Q: What chemical problem does this site pose?

A: The target, an NADH pyrophosphatase from Chloroflexota, presents proline-rich loops, a short helix and parts of strands. A helical minibinder has to cover nonpolar patches while accommodating the charged side chains and backbone groups among them. All structures here are computed, and every change in binding is a prediction, not a measurement.

Q: The target sequence is: MGGAMEQVQYPRVAVGAAVVRDGRVLFVRQTYHPFAGQWVVPAGLAEPGETVDETIRRELREETGIEVEVVGLIGLTSIAAPPPAHVFIIFLCRAATEEEPVADGVENAAAAYFSLEELAALEEPVEPQSLRIAVRVLRGDYQVLPPSDLQSGTIFTEMKAWM

The 81-residue starting binder is: MSELLRRGLEVLQEIREQGFDELAFYFGRFLAIADDDRIELKAAFKATASIVESQIRSTGNEEDIRFLRGILEKLKELERQ

Predicted starting complex, target first:
């Protein structure tokens, strides 16, 4: 049984984005445990058959209706214990269009862009990792690993790198 | 270590001792992310308070509710520091 029944034995890969527009970062307000009622950056689990940039494009479309340009990788966090283990990959993105975000109405009750000042004024809680990401991005306190043209020959049909 | 972080860790320990492991996991993570920064510590207390409020609404155990209300009061006080 080397299939789906064994997935919990591996670290989960989650992908999130700081989507920047006009000095603001995109947030969604979750409806479900554990961060129900809290503002978070859009994120989701990587699925088989997609690269992590495809994951975040899909999640942003599903959660907010926004199309993005993936600018590059700005960080990751790794939690080995206690279980479940996770790797959370963080992309910097820009909105590809000027359309306003629309929450999906199921997993998210709201979607909005916030500046640092607006985040500080929110009455609802902001999830701390998302807050840290937004603060660093809006202050320019990050480095970007851009998409790379790394070639590995023809042995991989779907390979993408940021370096 | 700041006094604010020290007090937060004391609350975390109380949560662990009462067996609220999931709550302790999230609060501990929030405190680690805050990295002893005052503004981020207050965000951690506020985010944790929100989780506690949700648990109070969903539990039927009176002893647990009483404990969680005590924790909530402490978190709200720390948030105000």
């Amino acid at each position: 049984m080397g299939g789906a029944m064994e997935q919990v034995q591996y670290p989960r890969v989650a992908v999130g984005a700081a989507v920047v527009r006009d000095g603001r970062v995109l947030f969604v307000r979750q409806t479900y445990h554990p961060f129900a009622g809290q503002w978070v950056v859009p994120a989701g689990l990587a699925e088989p058959g997609e690269t992590v940039d495809e994951t975040i494009r899909r999640e942003l479309r599903e959660e907010t209706g926004i199309e993005v340009e993936v600018v590059g990788l700005i960080g990751l966090t790794s939690i080995a214990a206690p279980p479940p283990a996770h790797v959370f990959i963080i992309f910097l993105c820009r909105a590809a269009t000027e359309e306003e975000p629309v929450a999906d109405g199921v997993e998210n009750a709201a979607a909005a862009y916030f500046s640092l000042e607006e985040l500080a004024a929110l009455e609802e809680p902001v999830e701390p990792q998302s807050l840290r990401i937004a603060v660093r991005v809006l202050r320019g306190d990050y480095q970007v690993l851009p998409p790379s043209d790394l070639q590995s020959g023809t042995i991989f049909t779907e390979m993408k790198a940021w370096m | 270590m700041s006094e604010l972080l020290r007090r937060g860790l004391e609350v975390l320990q109380e949560i662990r001792e009462q067996g609220f492991d999931e709550l302790a996991f999230y609060f501990g993570r929030f405190l680690a992310i805050a990295d002893d920064d005052r503004i981020e510590l207050k965000a951690a207390f506020k985010a944790t308070a929100s989780i506690v409020e949700s648990q109070i609404r969903s539990t039927g155990n009176e002893e647990d509710i009483r404990f969680l209300r005590g924790i909530l009061e402490k978190l709200k006080e720390l948030e105000r520091q």

Each trial alters the incumbent, the best design so far. What happens with F25Y and S58R?

A: The pair comes out far ahead in the prediction and becomes the incumbent. In the binder's second helix, F25 rests on target P82, whereas Y25 extends across P82, P83 and P84 and hydrogen-bonds to the P84 backbone. In the third helix, S58 has no steady contact, and R58 only grazes target H33. Aromatic rings generally stack well on prolines, but neither substitution is isolated here.

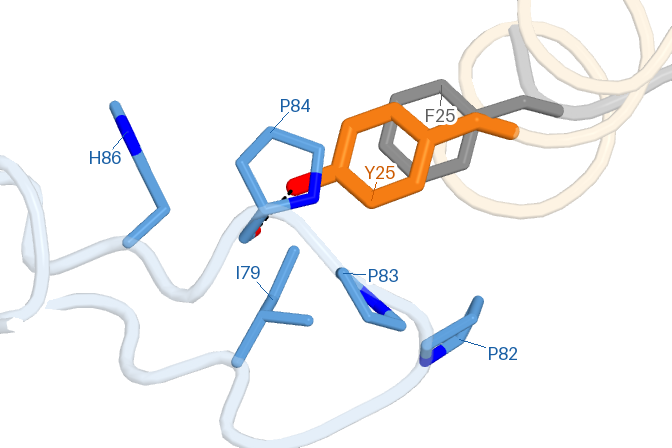
F25Y beside target P82, P83 and P84, with the old side chain gray, the new one orange and target residues blue. Throughout, dashed lines are the polar contacts of just the one model drawn; a bond that most other predictions lack is treated as absent in the text.

Q: What about F30M with A43L?

A: Predicted affinity falls sharply, and the pair is dropped. Binder F30 lies against target F35, E127 and P128, while A43 skims V126, P128 and L131. The variant has no reliable bound pose, so a lost ring and crowding by leucine are both only possibilities.

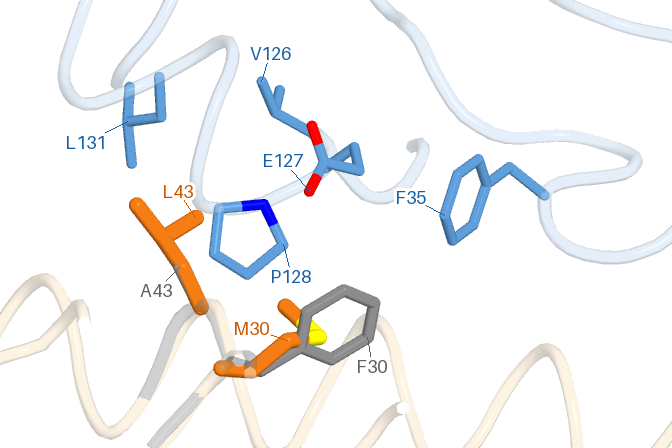
F30M and A43L laid onto the incumbent's pose, near target F35, P128 and L131.

Q: And K46M with I51Y?

A: This variant is far less likely to bind, by the model, and is set aside. Binder K46 hydrogen-bonds to the backbone of target E123 and lies along P125, and I51 touches F35. Methionine lacks lysine's hydrogen-bond donor and tyrosine adds bulk, but the variant's placement is too uncertain to show what either does.

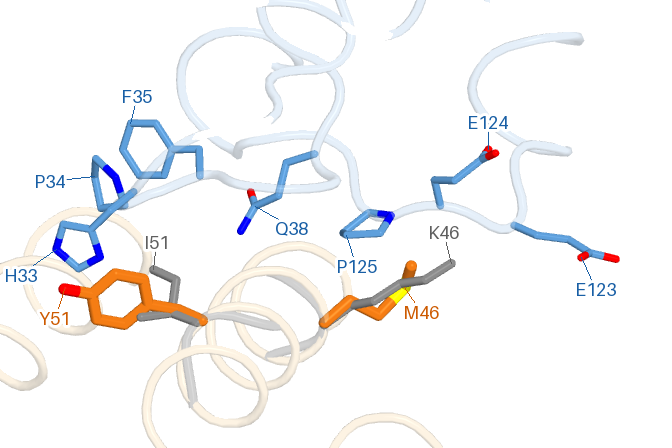
K46M and I51Y laid onto the incumbent's pose, near target F35, E123 and P125.

Q: How does E40K fare?

A: It is predicted to be very damaging, so the incumbent stays. Binder E40, in the third helix, forms a salt bridge with target R132. Lysine would put like charges together, which may explain why no convincing complex emerges.

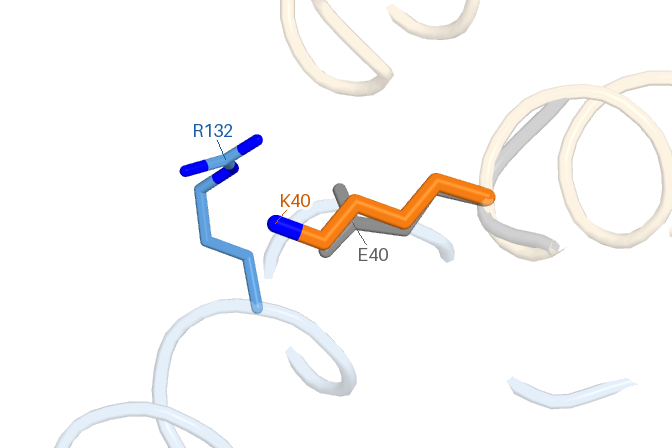
E40K laid onto the incumbent's pose, beside target R132.

Q: What does I51Y do alone?

A: Predicted binding is reduced, and it is not kept. The binder's tyrosine meets target H33 and P34 in place of isoleucine's partner F35, perhaps because the ring cannot fit the same space. The loss is milder than when K46M accompanies it, suggesting that removing the lysine carries its own cost.

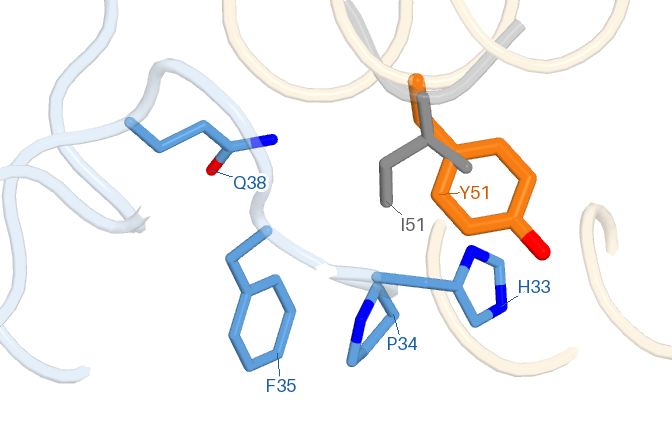
I51Y near target H33, P34 and F35.

Q: What happens with R58L?

A: Predicted binding is essentially unchanged, and R58 stays. Leucine sits against target H33, which arginine only brushes. Binder I51 also gains contact with target P34, and binder S54 a hydrogen bond to H33. These additions bring no net gain, and the positive charge at position 58 appears dispensable.

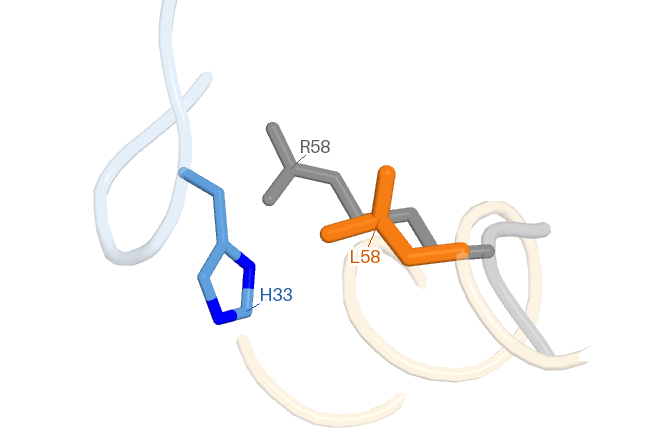
R58L beside target H33.

Q: And I33V with I51A?

A: They come out far behind in the prediction and are discarded. Binder V33 keeps isoleucine's contacts with target P128 and R132, including the backbone hydrogen bond, and adds Q129. Binder A51 loses target F35 and only skims H33, P34 and Q38, while R58 gains a hydrogen bond to H33. A gap left by alanine is a plausible cause, though valine cannot be cleared.

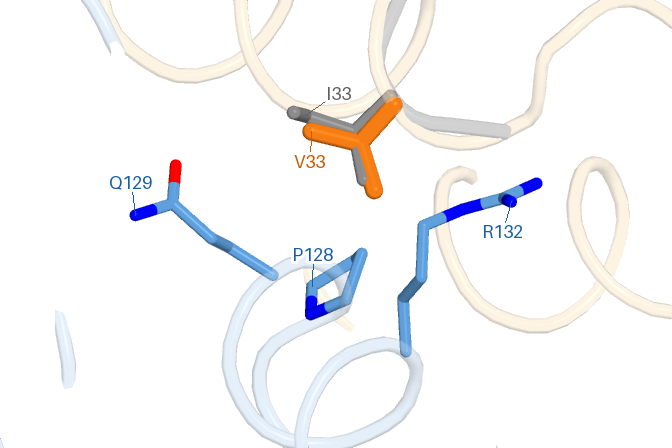
I33V near target P128, Q129 and R132.

Q: What about Y25F with I51T?

A: Predicted affinity falls, leaving the incumbent in place. Binder F25 lacks the hydrogen bond to target P84 and moves off P82 and P83 toward I79 and H86. Binder T51 trades target F35 for P34, hydrogen-bonding to that proline's backbone and to Q38. Elsewhere, binder R29 pairs with target E127 and binder S54 bonds to H33. The ring's shift may outweigh these gains, but the two effects cannot be separated.

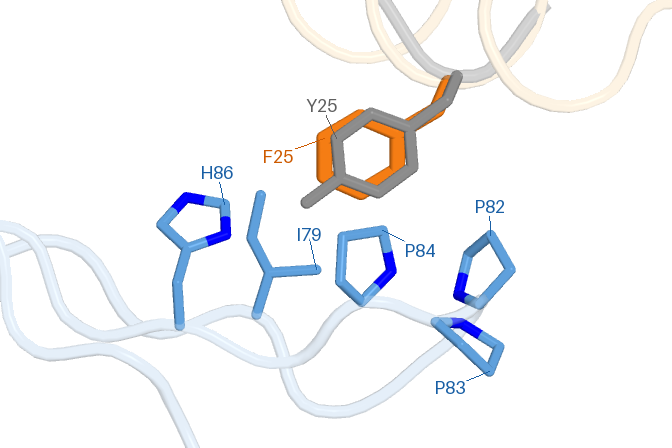
Y25F among target I79, P82, P83, P84 and H86.

Q: How do Y26Q and K46L fare?

A: Predicted binding is greatly reduced, and neither is kept. Binder Y26 covers target P34 and F35, and K46 bonds to the E123 backbone. The substitutions remove an aromatic face and a charged donor at once. With no trustworthy pose for the variant, either could be responsible.

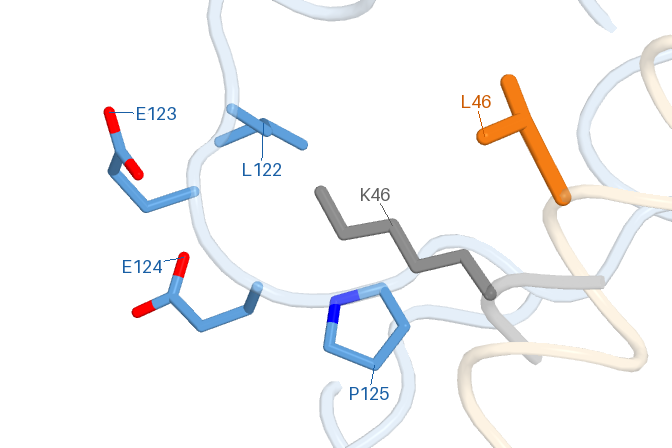
K46L near target L122, E123, E124 and P125.

Q: And R29F with I51T?

A: This pair comes out ahead in the prediction and becomes the incumbent. Binder R29 touches target I79, and F29 reaches both I79 and Q129, putting a nonpolar ring on a nonpolar strand residue. T51 again exchanges F35 for P34 and hydrogen-bonds to the P34 backbone and Q38. Binder S54 and Q55 both gain hydrogen bonds to target H33. Since I51T has now appeared in both a gain and a loss, its own contribution is uncertain.

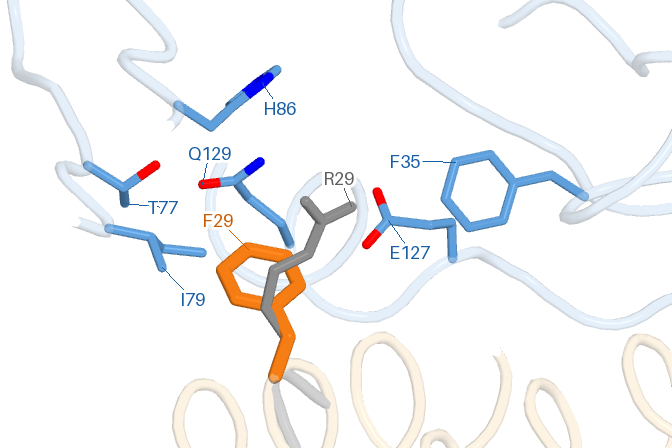
R29F near target T77, I79 and Q129.

Q: What does Q55D do?

A: It is predicted to be damaging, so Q55 stays. The shorter, charged aspartate still hydrogen-bonds to target H33 but no longer lies against it. Binder E22 and R58 gain interactions with H33, while S54 loses its bond there, S50 loses contact with target Q38, and T51 stops resting on P34. Glutamine's length may help seat this stretch of the third helix.

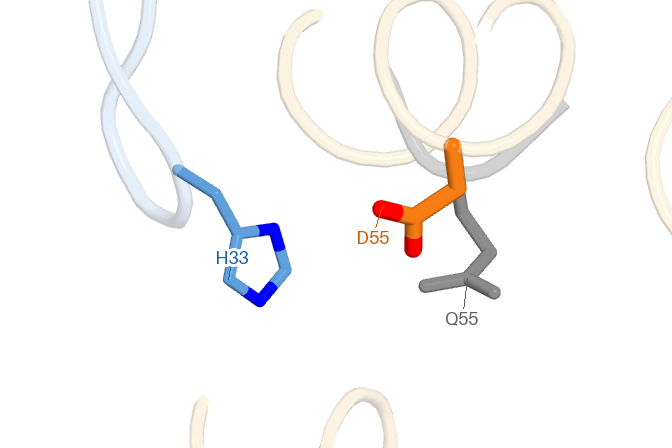
Q55D beside target H33.

Q: What about F29W?

A: The variant is less likely to bind, by the model, and F29 remains. Tryptophan keeps target I79 and Q129 and adds H86. The contacts do not explain the loss, though the larger ring may fit less comfortably.

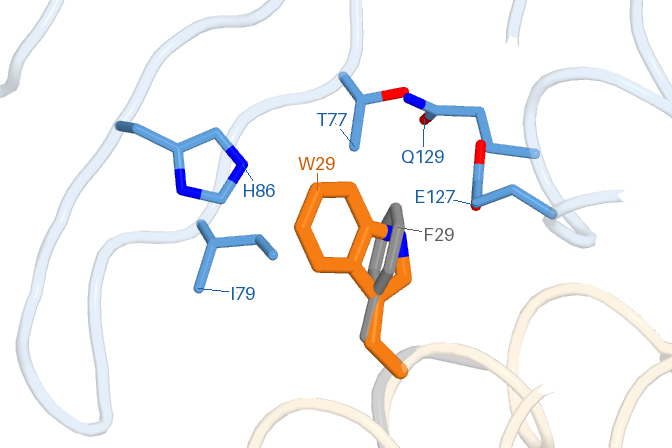
F29W near target I79, H86 and Q129.

Q: And E40M?

A: Predicted affinity rises, making this the incumbent. The salt bridge to target R132 goes, but methionine settles against P128, L131 and R132, and the backbone of binder A34 gains a hydrogen bond to R132. Nonpolar packing seems worth more here than the ion pair. That suggests the trouble with E40K is the added positive charge more than the missing bridge.

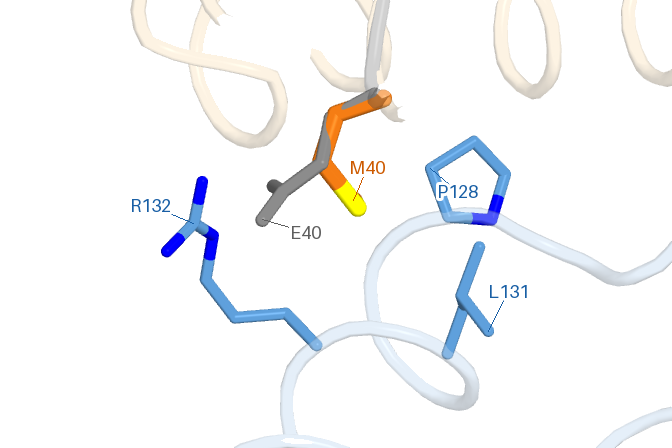
E40M near target P128, L131 and R132.

Q: How do A43I and K46M fare?

A: They are predicted to be severely damaging and are rejected. Binder A43 sits lightly by target V126, P128 and L131, and K46 bonds to the backbones of L122 and E123. The variant cannot be placed with confidence. Crowding at 43 and lost hydrogen bonds at 46 would each agree with earlier trials, but neither is tested alone.

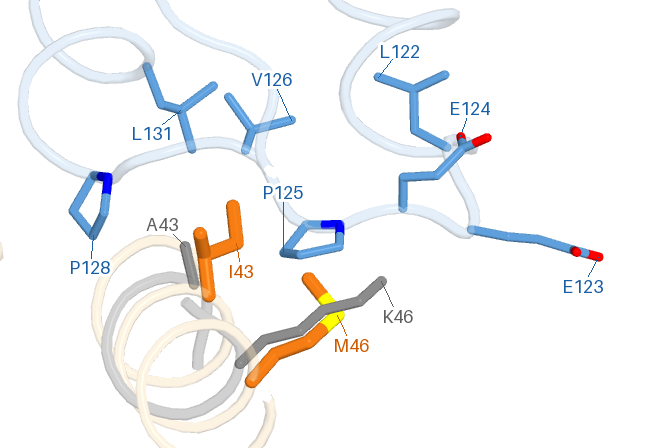
A43I and K46M near target L122, E123, V126, P128 and L131.

Q: What does Y25F do alone?

A: It is predicted to be tolerated, with about no change, and Y25 stays. The binder's ring still covers target I79, P82, P83 and P84, losing only the hydrogen bond to the P84 backbone. The hydroxyl therefore seems to add little in this design. The earlier loss with Y25F and I51T may reflect the ring's displacement in that setting, where position 29 is still arginine.

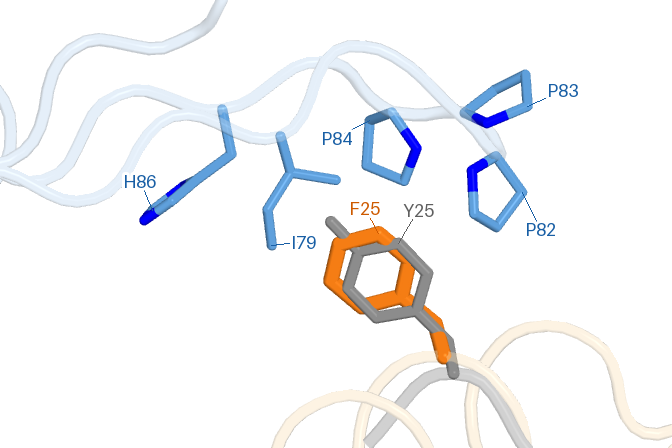
Y25F beside target I79, P82, P83 and P84.

Q: And E22T with F30V?

A: They come out behind in the prediction and are not adopted. Binder T22 loses glutamate's hydrogen bond to target H33, and V30 keeps P128 but lets go of F35 and E127. Binder S50 and S54 also stop resting on target P125 and H33, respectively. Both new side chains seem too short, though their shares of the loss are unknown.

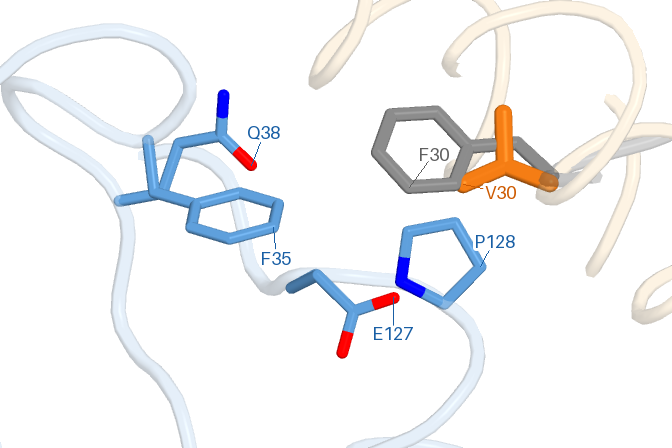
F30V near target F35, E127 and P128.

Q: Which design is best overall?

A: The one carrying F25Y, R29F, E40M, I51T and S58R. It has a confidently modelled interface and comes out far ahead of the start in the prediction.

Its sequence is: MSELLRRGLEVLQEIREQGFDELAYYFGFFLAIADDDRIMLKAAFKATASTVESQIRRTGNEEDIRFLRGILEKLKELERQ

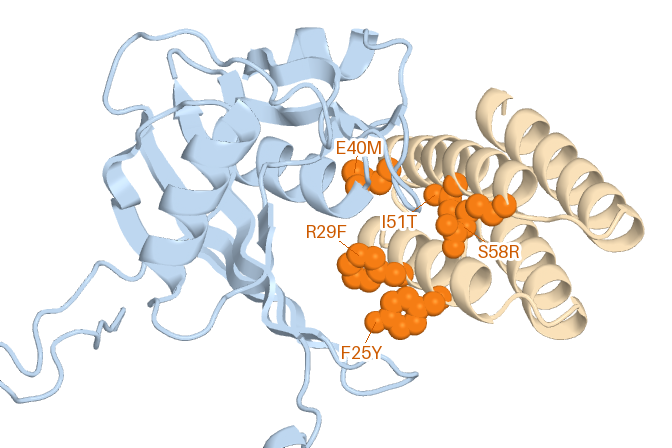
The final complex, with the target pale blue, the binder pale orange and the side chains that differ from the start as orange spheres.

Q: What does this target want from a binder?

A: The predictions favor an aromatic face on the second helix: tyrosine or phenylalanine at 25 over target P82 to P84, Y26 on P34 and F35, F29 on I79, and F30 on F35 and P128. Binder I33 and a nonpolar M40 cover the target helix around P128 and R132.

Polar groups suit the rest of the modelled interface. Binder K46 bonds to the backbone of target L122 and E123, T51 to P34 and Q38, and E22, S54 and Q55 gather around H33. Position 58 accepts arginine or leucine.

The predictions argue against lysine at 40, tryptophan at 29, tyrosine at 51 and aspartate at 55. Enlarging A43, shrinking position 51 to alanine, or replacing Y26, F30 or K46 also looks risky, although that evidence comes from paired substitutions.